The target was the transcription regulator PadR N-terminal domain-containing protein from Lactobacillales.

Target sequence: MNNSQLLKGTLEGCVLAILNTKEVYGYELVYLLRQKGFNQVVGGTIYPLLQKLERQGCVTSIKRPSEDGPDRKYYTLTAKGQQQLAQFDKEWQTLTTIVADLLHTNQEEQE

Starting minibinder sequence: SRLLEALEELYEVFRRFDPNSPESYREVARRIRRLLREFRRDVDEHLRRKGRAYIREPTVENADLLEFYMFDLMDFLRAQQ

The predicted pose of the binder on its target:
């Protein structure tokens, strides 16, 4: 199910949801998404998404010192990003209720 | 810089990376091996270490660690221009 349109449409919302809970380094974000079940997500998918969200003002980055290399870019959600997450949450709740109802109706009709 | 340009080329390889394609892993290995050779005096210890770790064990986890270190280095190099 890699690259399905359904998964692509939800990935941005999931990224916003993770960033709403804590500040993360980009590698950590990829790791967390895989642990949640996005097994096909790679850095090459996530980094352009973070750049897009930053351009839109939904995410901001802070550089923090690294002991042994260039500063690391950590990402956090902005107020605009929080609003976009809240809208995604509402839309997702509506969609999942509709789909679940239709799937349940199909089960009843088969019996 | 020439190093930045080489990193930007490798970034494009990562954009097309398919974790289910053995060729994706081989292409990253070829590109990082070449970069470490060509920029031997310019690459820092951490890029060298992550690149060599990937070459030795080309997993998606090692690819991601290399890639995100590259992004931080690219941001640093761009800020110097």
């Amino acid at each position: 199910m890699n690259n399905s349109q359904l998964l692509k449409g939800t990935l941005e919302g999931c990224v916003l949801a993770i960033l709403n809970t804590k500040e993360v380094y980009g590698y950590e974000l990829v790791y967390l998404l895989r642990q949640k079940g996005f097994n096909q997500v790679v850095g090459g998918t996530i980094y352009p998404l973070l750049q897009k969200l930053e351009r839109q003002g939904c995410v901001t980055s802070i550089k923090r010192p690294s002991e042994d290399g260039p500063d690391r870019k950590y990402y956090t959600l902005t107020a605009k990003g929080q609003q976009q997450l809240a809208q995604f949450d509402k839309e997702w709740q509506t969609l999942t209720t509709i789909v679940a109802d239709l799937l349940h109706t199909n089960q009843e009709e088969q019996e | 810089s020439r190093l930045l340009e080489a990193l930007e080329e490798l970034y494009e390889v990562f954009r097309r990376f398919d974790p289910n394609s053995p060729e994706s892993y081989r292409e990253v290995a070829r590109r990082i091996r070449r970069l470490l050779r060509e920029f031997r005096r310019d690459v820092d210890e951490h890029l060298r270490r992550k690149g060599r770790a990937y070459i030795r064990e080309p997993t998606v986890e090692n690819a991601d660690l290399l890639e995100f270190y590259m992004f931080d280095l690219m941001d640093f190099l761009r800020a110097q221009q």

All structures were modeled, and every effect on binding is a prediction drawn from them rather than a measurement.

The first mutant, Glu67Asp, shortened a side chain in the binder's fourth helix that packed against target Gly43 and hydrogen-bonded to the backbone of target Gly44. The mutation pushed predicted binding downward, and the starting design remained the parent. Aspartate kept the hydrogen bond but lost the packing, and binder Asp72 and Asp75 lost their bonds to target Lys73. A charge held close to the glycines may have been poorly accommodated.

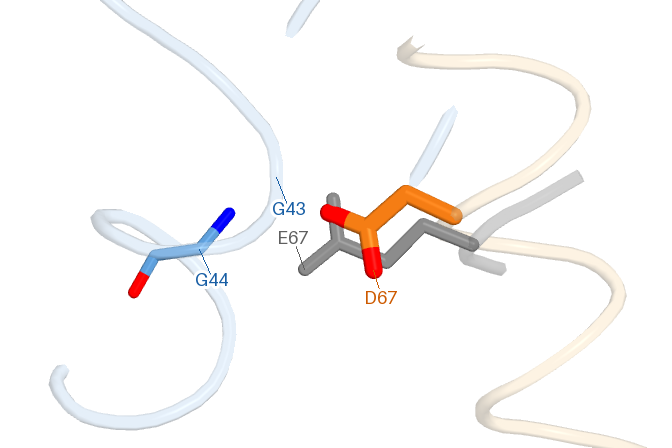
Glu67Asp beside Gly43 and Gly44, with the old side chain in gray, the new one in orange and target residues in blue. Only one of the repeated predictions is pictured each time, with dashes for its possible hydrogen bonds; only those that persist from model to model count as bonds in the text.

Asp64Asn altered a residue of the same helix that packed on target Tyr27, formed a salt bridge with Arg34 and hydrogen-bonded to the Gly43 backbone. For predicted binding, it was beneficial, and this mutant became the parent. Asparagine retained the packing and the hydrogen bond without the salt bridge. A neutral amide probably cost less to shield from water than a carboxylate.

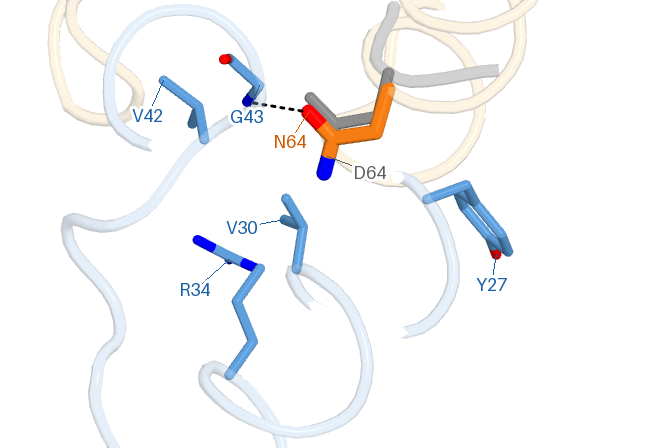
Asp64Asn with target Tyr27, Val30, Arg34, Val42 and Gly43.

Asp18Leu replaced a binder loop residue that only grazed target Gln40. This variant was predicted to be a far weaker binder than the parent and was discarded. No reliable bound arrangement emerged. So marginal a contact could not explain the loss, but aspartate often stabilizes turns and may have shaped this loop.

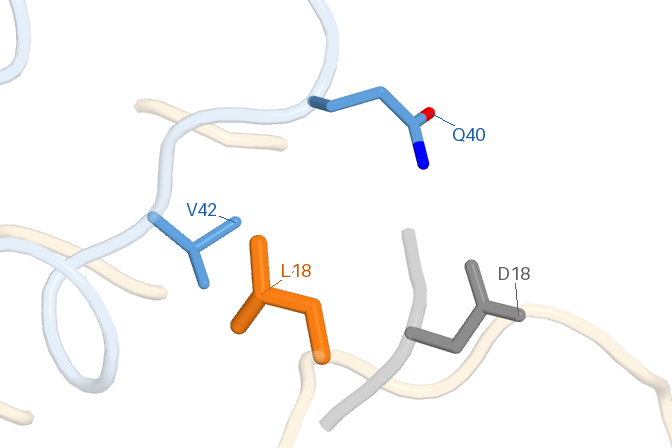
Asp18Leu, overlaid on the parent's pose, near target Gln40 and Val42.

Phe68Val removed a fourth-helix ring that lay against target Tyr25, Gly26, Tyr27, Val30 and Gly43, at a position whose backbone also hydrogen-bonded to Tyr25. Once the mutation was made, the binder was expected to grip the target much more loosely, and the parent was retained. The mutant could not be placed on the target with confidence. Valine was presumably too small to fill the site, and its branched side chain is also less suited to a helix.

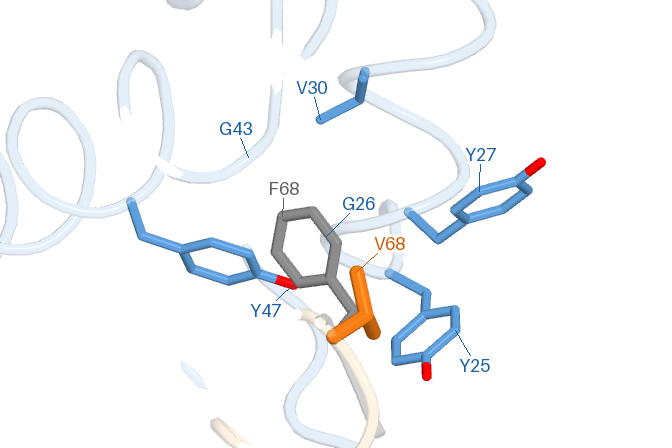
Phe68Val with target Tyr25, Gly26, Tyr27, Val30, Gly43 and Tyr47.

Leu73Arg put a charge on the fourth helix where leucine packed against target Pro70. With arginine, the modeled binder held the target far less firmly, so the mutation was dropped. The Pro70 contact persisted, and binder Arg49 and Lys50 even gained salt bridges to target Asp68. These contacts did not account for the decline; leucine may have supported the binder's own hydrophobic packing.

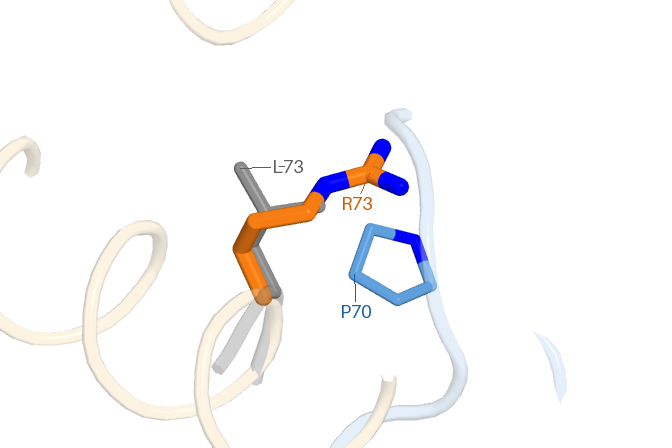
Leu73Arg beside target Pro70.

Glu67Leu exchanged the glutamate contacting target Gly43 and Gly44 for a hydrophobic residue. It pushed computed binding upward and was carried into a new parent. Leucine still packed on Gly43, although the Gly44 hydrogen bond disappeared, as did the contact between binder Leu73 and target Pro70. Removing a charge from this close approach to the target backbone probably outweighed those losses.

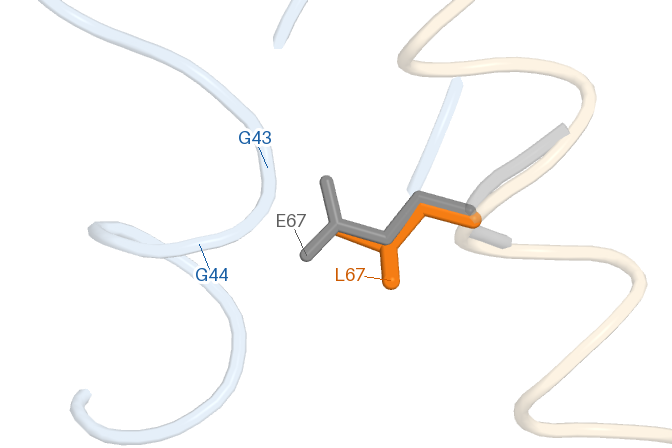
Glu67Leu beside target Gly43 and Gly44.

Phe17Tyr added a hydroxyl to a binder loop residue that rested on target Val42. For modeled binding, the mutation was detrimental, and it was not kept. Tyrosine made no persistent target contact, binder Pro19 left target Gln40 and Val42, and binder Asn20 lost its hydrogen bond to Gln40. The loop's position apparently depended on a close fit at residue 17.

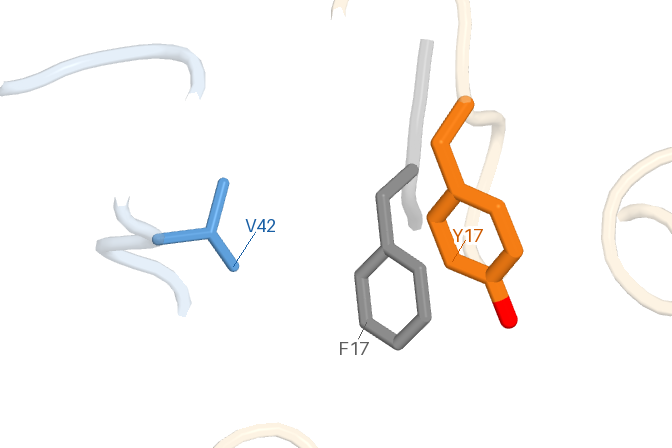
Phe17Tyr near target Val42.

Asp75Phe replaced a fourth-helix carboxylate that lay against target Lys63. The variant was a weaker predicted binder than the parent, which was retained. Phenylalanine packed on target Lys73 instead. A ring could touch the hydrocarbon part of a lysine but could not balance its charge, which probably made it the poorer partner for this basic patch.

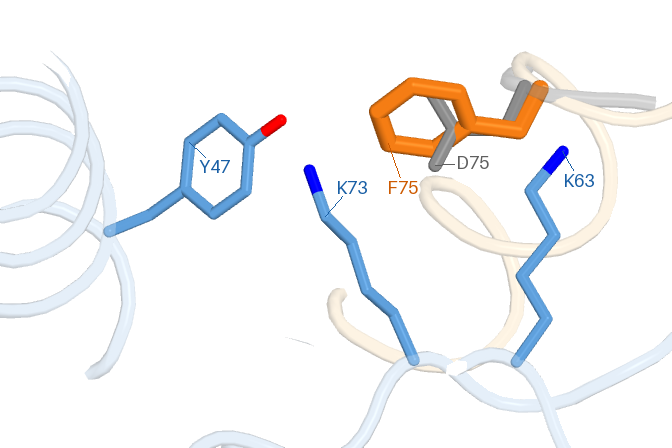
Asp75Phe with target Tyr47, Lys63 and Lys73.

Leu67Ala trimmed the binder side chain that packed on target Gly43. After this change, the binder was expected to grip about as tightly as the parent, and leucine was kept. Alanine had no lasting target contact, while elsewhere binder Lys50 gained a salt bridge to target Asp68 and binder Asp72 lost its bond to the target Lys73 backbone. The result suggested that leucine's advantage over glutamate came more from lacking a charge than from bulk.

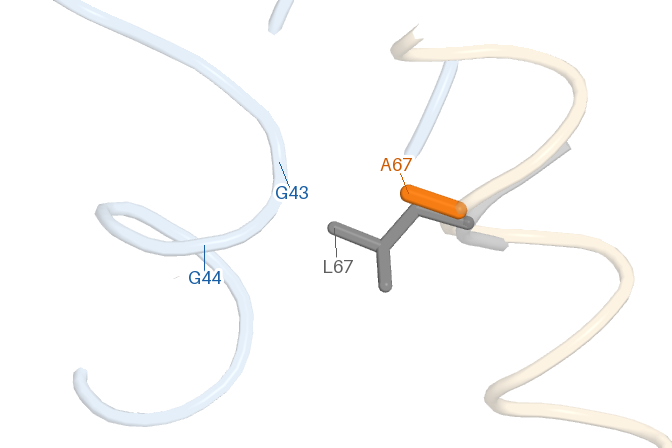
Leu67Ala beside target Gly43 and Gly44.

Phe71Tyr added a hydroxyl to the fourth-helix ring that packed on target Tyr47. With tyrosine, the binder was predicted to hold the target less firmly, and the parent stood. The ring kept its packing and gained hydrogen bonds to target Tyr47 and Lys73. These may not have repaid the cost of removing water from the hydroxyl or of fitting a longer side chain.

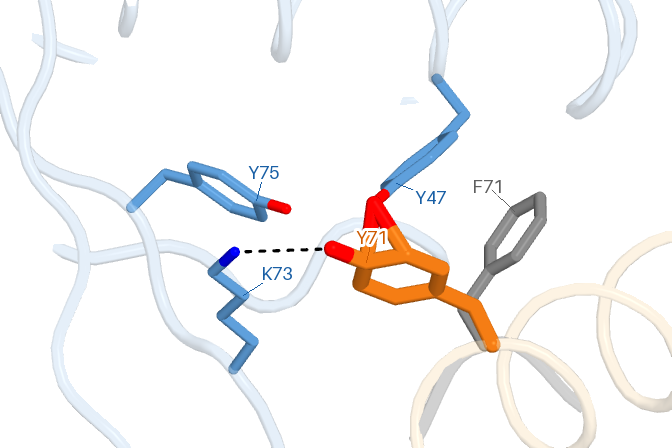
Phe71Tyr with target Tyr47, Lys73 and Tyr75.

Phe17Val substituted a small branched residue for the binder loop ring on target Val42. It drove predicted binding downward and was set aside. Like tyrosine, valine failed to stay in contact, and binder Pro19 and Asn20 again lost their hold on the target. Both a smaller residue and a larger, more polar one had thus released the loop, suggesting a specific need for phenylalanine's shape and nonpolar surface.

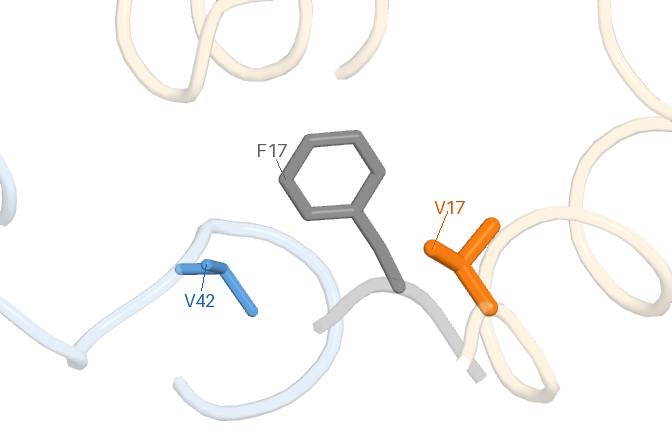
Phe17Val near target Val42.

Asp72Tyr enlarged a fourth-helix residue that hydrogen-bonded to target Tyr25 and the Lys73 backbone while packing on Tyr25, Asp71 and Arg72. For predicted binding, it was severely detrimental and was rejected. Tyrosine packed on target Pro70 and Asp71 but made neither hydrogen bond. Binder Phe68 also lost its backbone bond to target Tyr25, and binder Phe76 left Pro70. The ring was probably too large for this polar site.

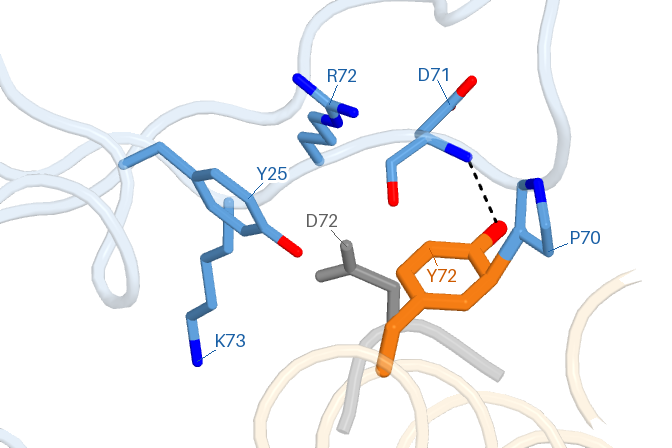
Asp72Tyr with target Tyr25, Pro70, Asp71, Arg72 and Lys73.

Phe71Leu placed a smaller aliphatic residue at the binder position facing target Tyr47. This variant was a stronger predicted binder than the parent and replaced it. Leucine preserved the Tyr47 packing, binder Phe68 now reached Tyr47 as well, and binder Asp75 formed a salt bridge with target Lys73. Similar neighboring contacts had appeared in the tyrosine mutant, so the gain more likely reflected the fit of a compact, nonpolar side chain.

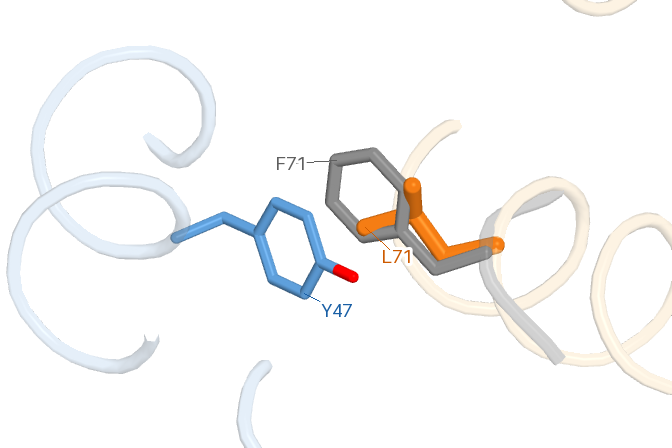
Phe71Leu against target Tyr47.

Glu61Arg reversed the charge of a fourth-helix residue that scarcely reached target Tyr27. With the mutation in place, the modeled grip was about as tight as the parent's, and the parent was unchanged. Arginine both packed on Tyr27 and hydrogen-bonded to it. Such contacts at the edge of an interface may have gained little over water while restraining a flexible side chain.

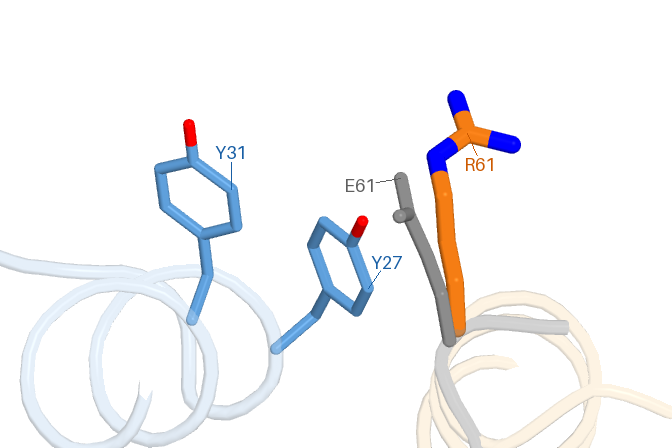
Glu61Arg with target Tyr27 and Tyr31.

Tyr69Asn removed a fourth-helix ring that packed on target Pro70. With asparagine, the binder was predicted to hold the target about as firmly, and the mutation was not adopted. The new residue hydrogen-bonded to target Arg72 and, through its backbone, to Tyr25, while binder Asp44 moved against target Gly69 and Pro70. These contacts may have offset the lost ring packing.

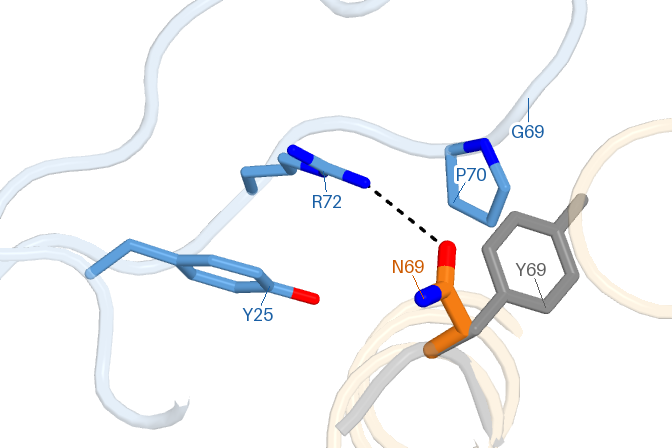
Tyr69Asn with target Tyr25, Gly69, Pro70 and Arg72.

His46Asn changed a residue in the binder's third helix that packed on and hydrogen-bonded to target Asp68. It moved predicted binding in neither direction, so histidine stayed. Asparagine gave up the packing but bonded to both the side chain and the backbone of Asp68. Either hydrogen-bond donor seemed adequate for this acidic loop.

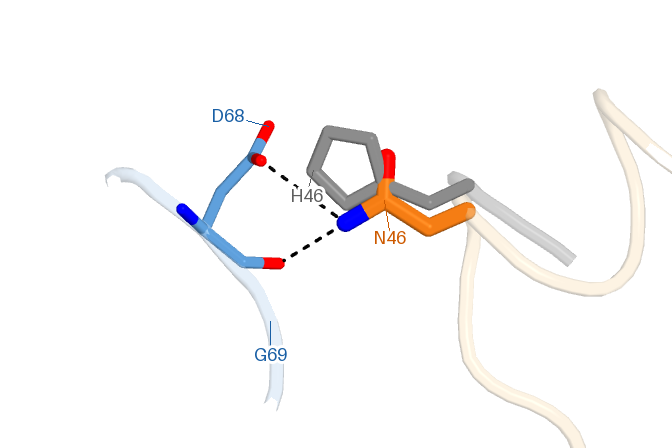
His46Asn beside target Asp68 and Gly69.

Leu67Arg introduced a long, positive side chain where the binder packed on target Gly43. For computed binding, it was highly detrimental, and the parent was retained. Modeling yielded no dependable complex. Arginine was probably difficult to fit and to solvate here, consistent with leucine and alanine faring better than either acidic residue.

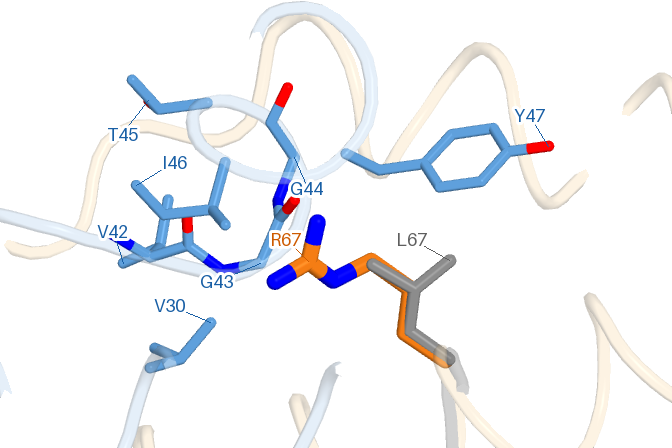
Leu67Arg, overlaid on the parent's pose, with target Val30 and Val42 through Tyr47.

Asp72Asn neutralized the binder residue that hydrogen-bonded to target Tyr25 and the Lys73 backbone and packed on Tyr25, Pro70 and Arg72. The variant was essentially no different from the parent in predicted binding and was not carried forward. Asparagine kept the Tyr25 hydrogen bond and the Arg72 packing, although the other contacts lapsed, along with binder Phe68's backbone bond to Tyr25. Taken with the tyrosine mutant, this suggested that small size and hydrogen bonding mattered more than charge.

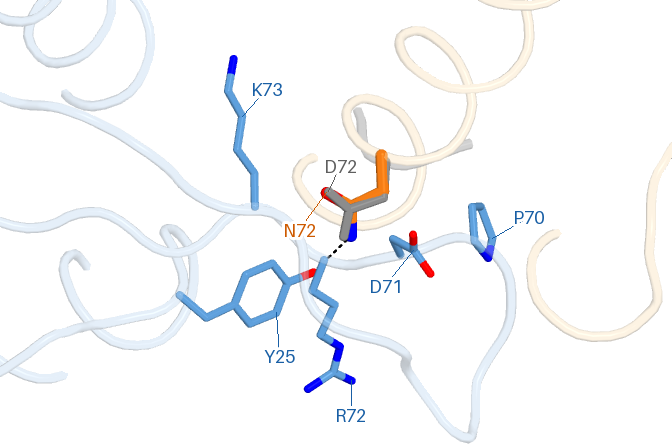
Asp72Asn with target Tyr25, Pro70, Asp71, Arg72 and Lys73.

Asp44Glu lengthened a binder loop residue that had no consistent target contact. Once it was made, the binder was expected to grip about as tightly as before, and the parent was kept. Glutamate merely brushed target Gly69 and Pro70, probably too lightly to matter.

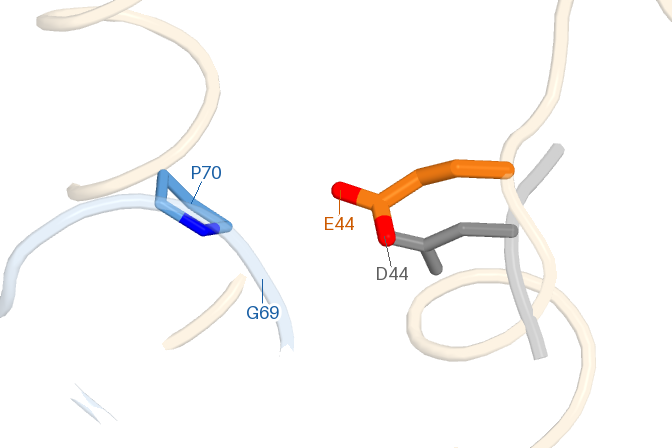
Asp44Glu near target Gly69 and Pro70.

The best design carried Asp64Asn+Glu67Leu+Phe71Leu. Its interface was modeled with confidence, and its predicted binding was far better than that of the starting design.

Final sequence: SRLLEALEELYEVFRRFDPNSPESYREVARRIRRLLREFRRDVDEHLRRKGRAYIREPTVENANLLLFYMLDLMDFLRAQQ

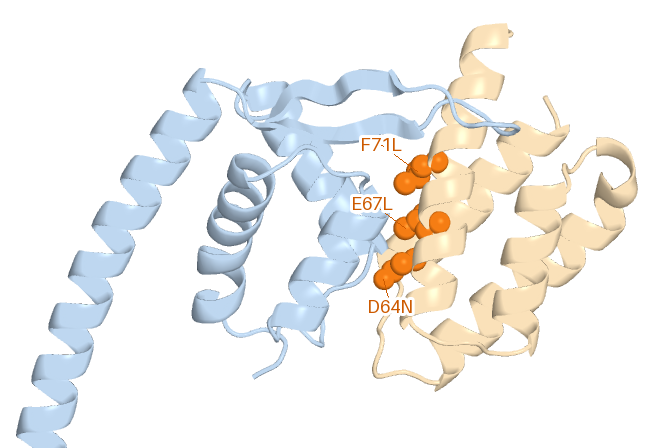
The final complex, with the target in pale blue, the binder in pale orange and the side chains that differ from the start as orange spheres.

Overall, the predictions favored a binder helix anchored by a large nonpolar side chain, Phe68, against the target surface from Tyr25 to Tyr27, Val30, Gly43 and Tyr47. Around this anchor they favored a neutral amide at binder position 64, leucine or alanine at 67 and leucine at 71. Toward the target's basic residues, they favored a small hydrogen-bonding residue at binder position 72 and aspartate at 75. Binder Phe17 on target Val42 appeared to secure a second contact region, and Asp18 and Leu73 were best preserved, possibly for structural reasons. Binder positions 44, 46, 61 and 69 tolerated the substitutions tested. The predictions argued against shrinking Phe68, placing a charge at binder position 67, or introducing tyrosine at 17, 71 or 72, and added hydrogen bonds or salt bridges did not by themselves signal a better design.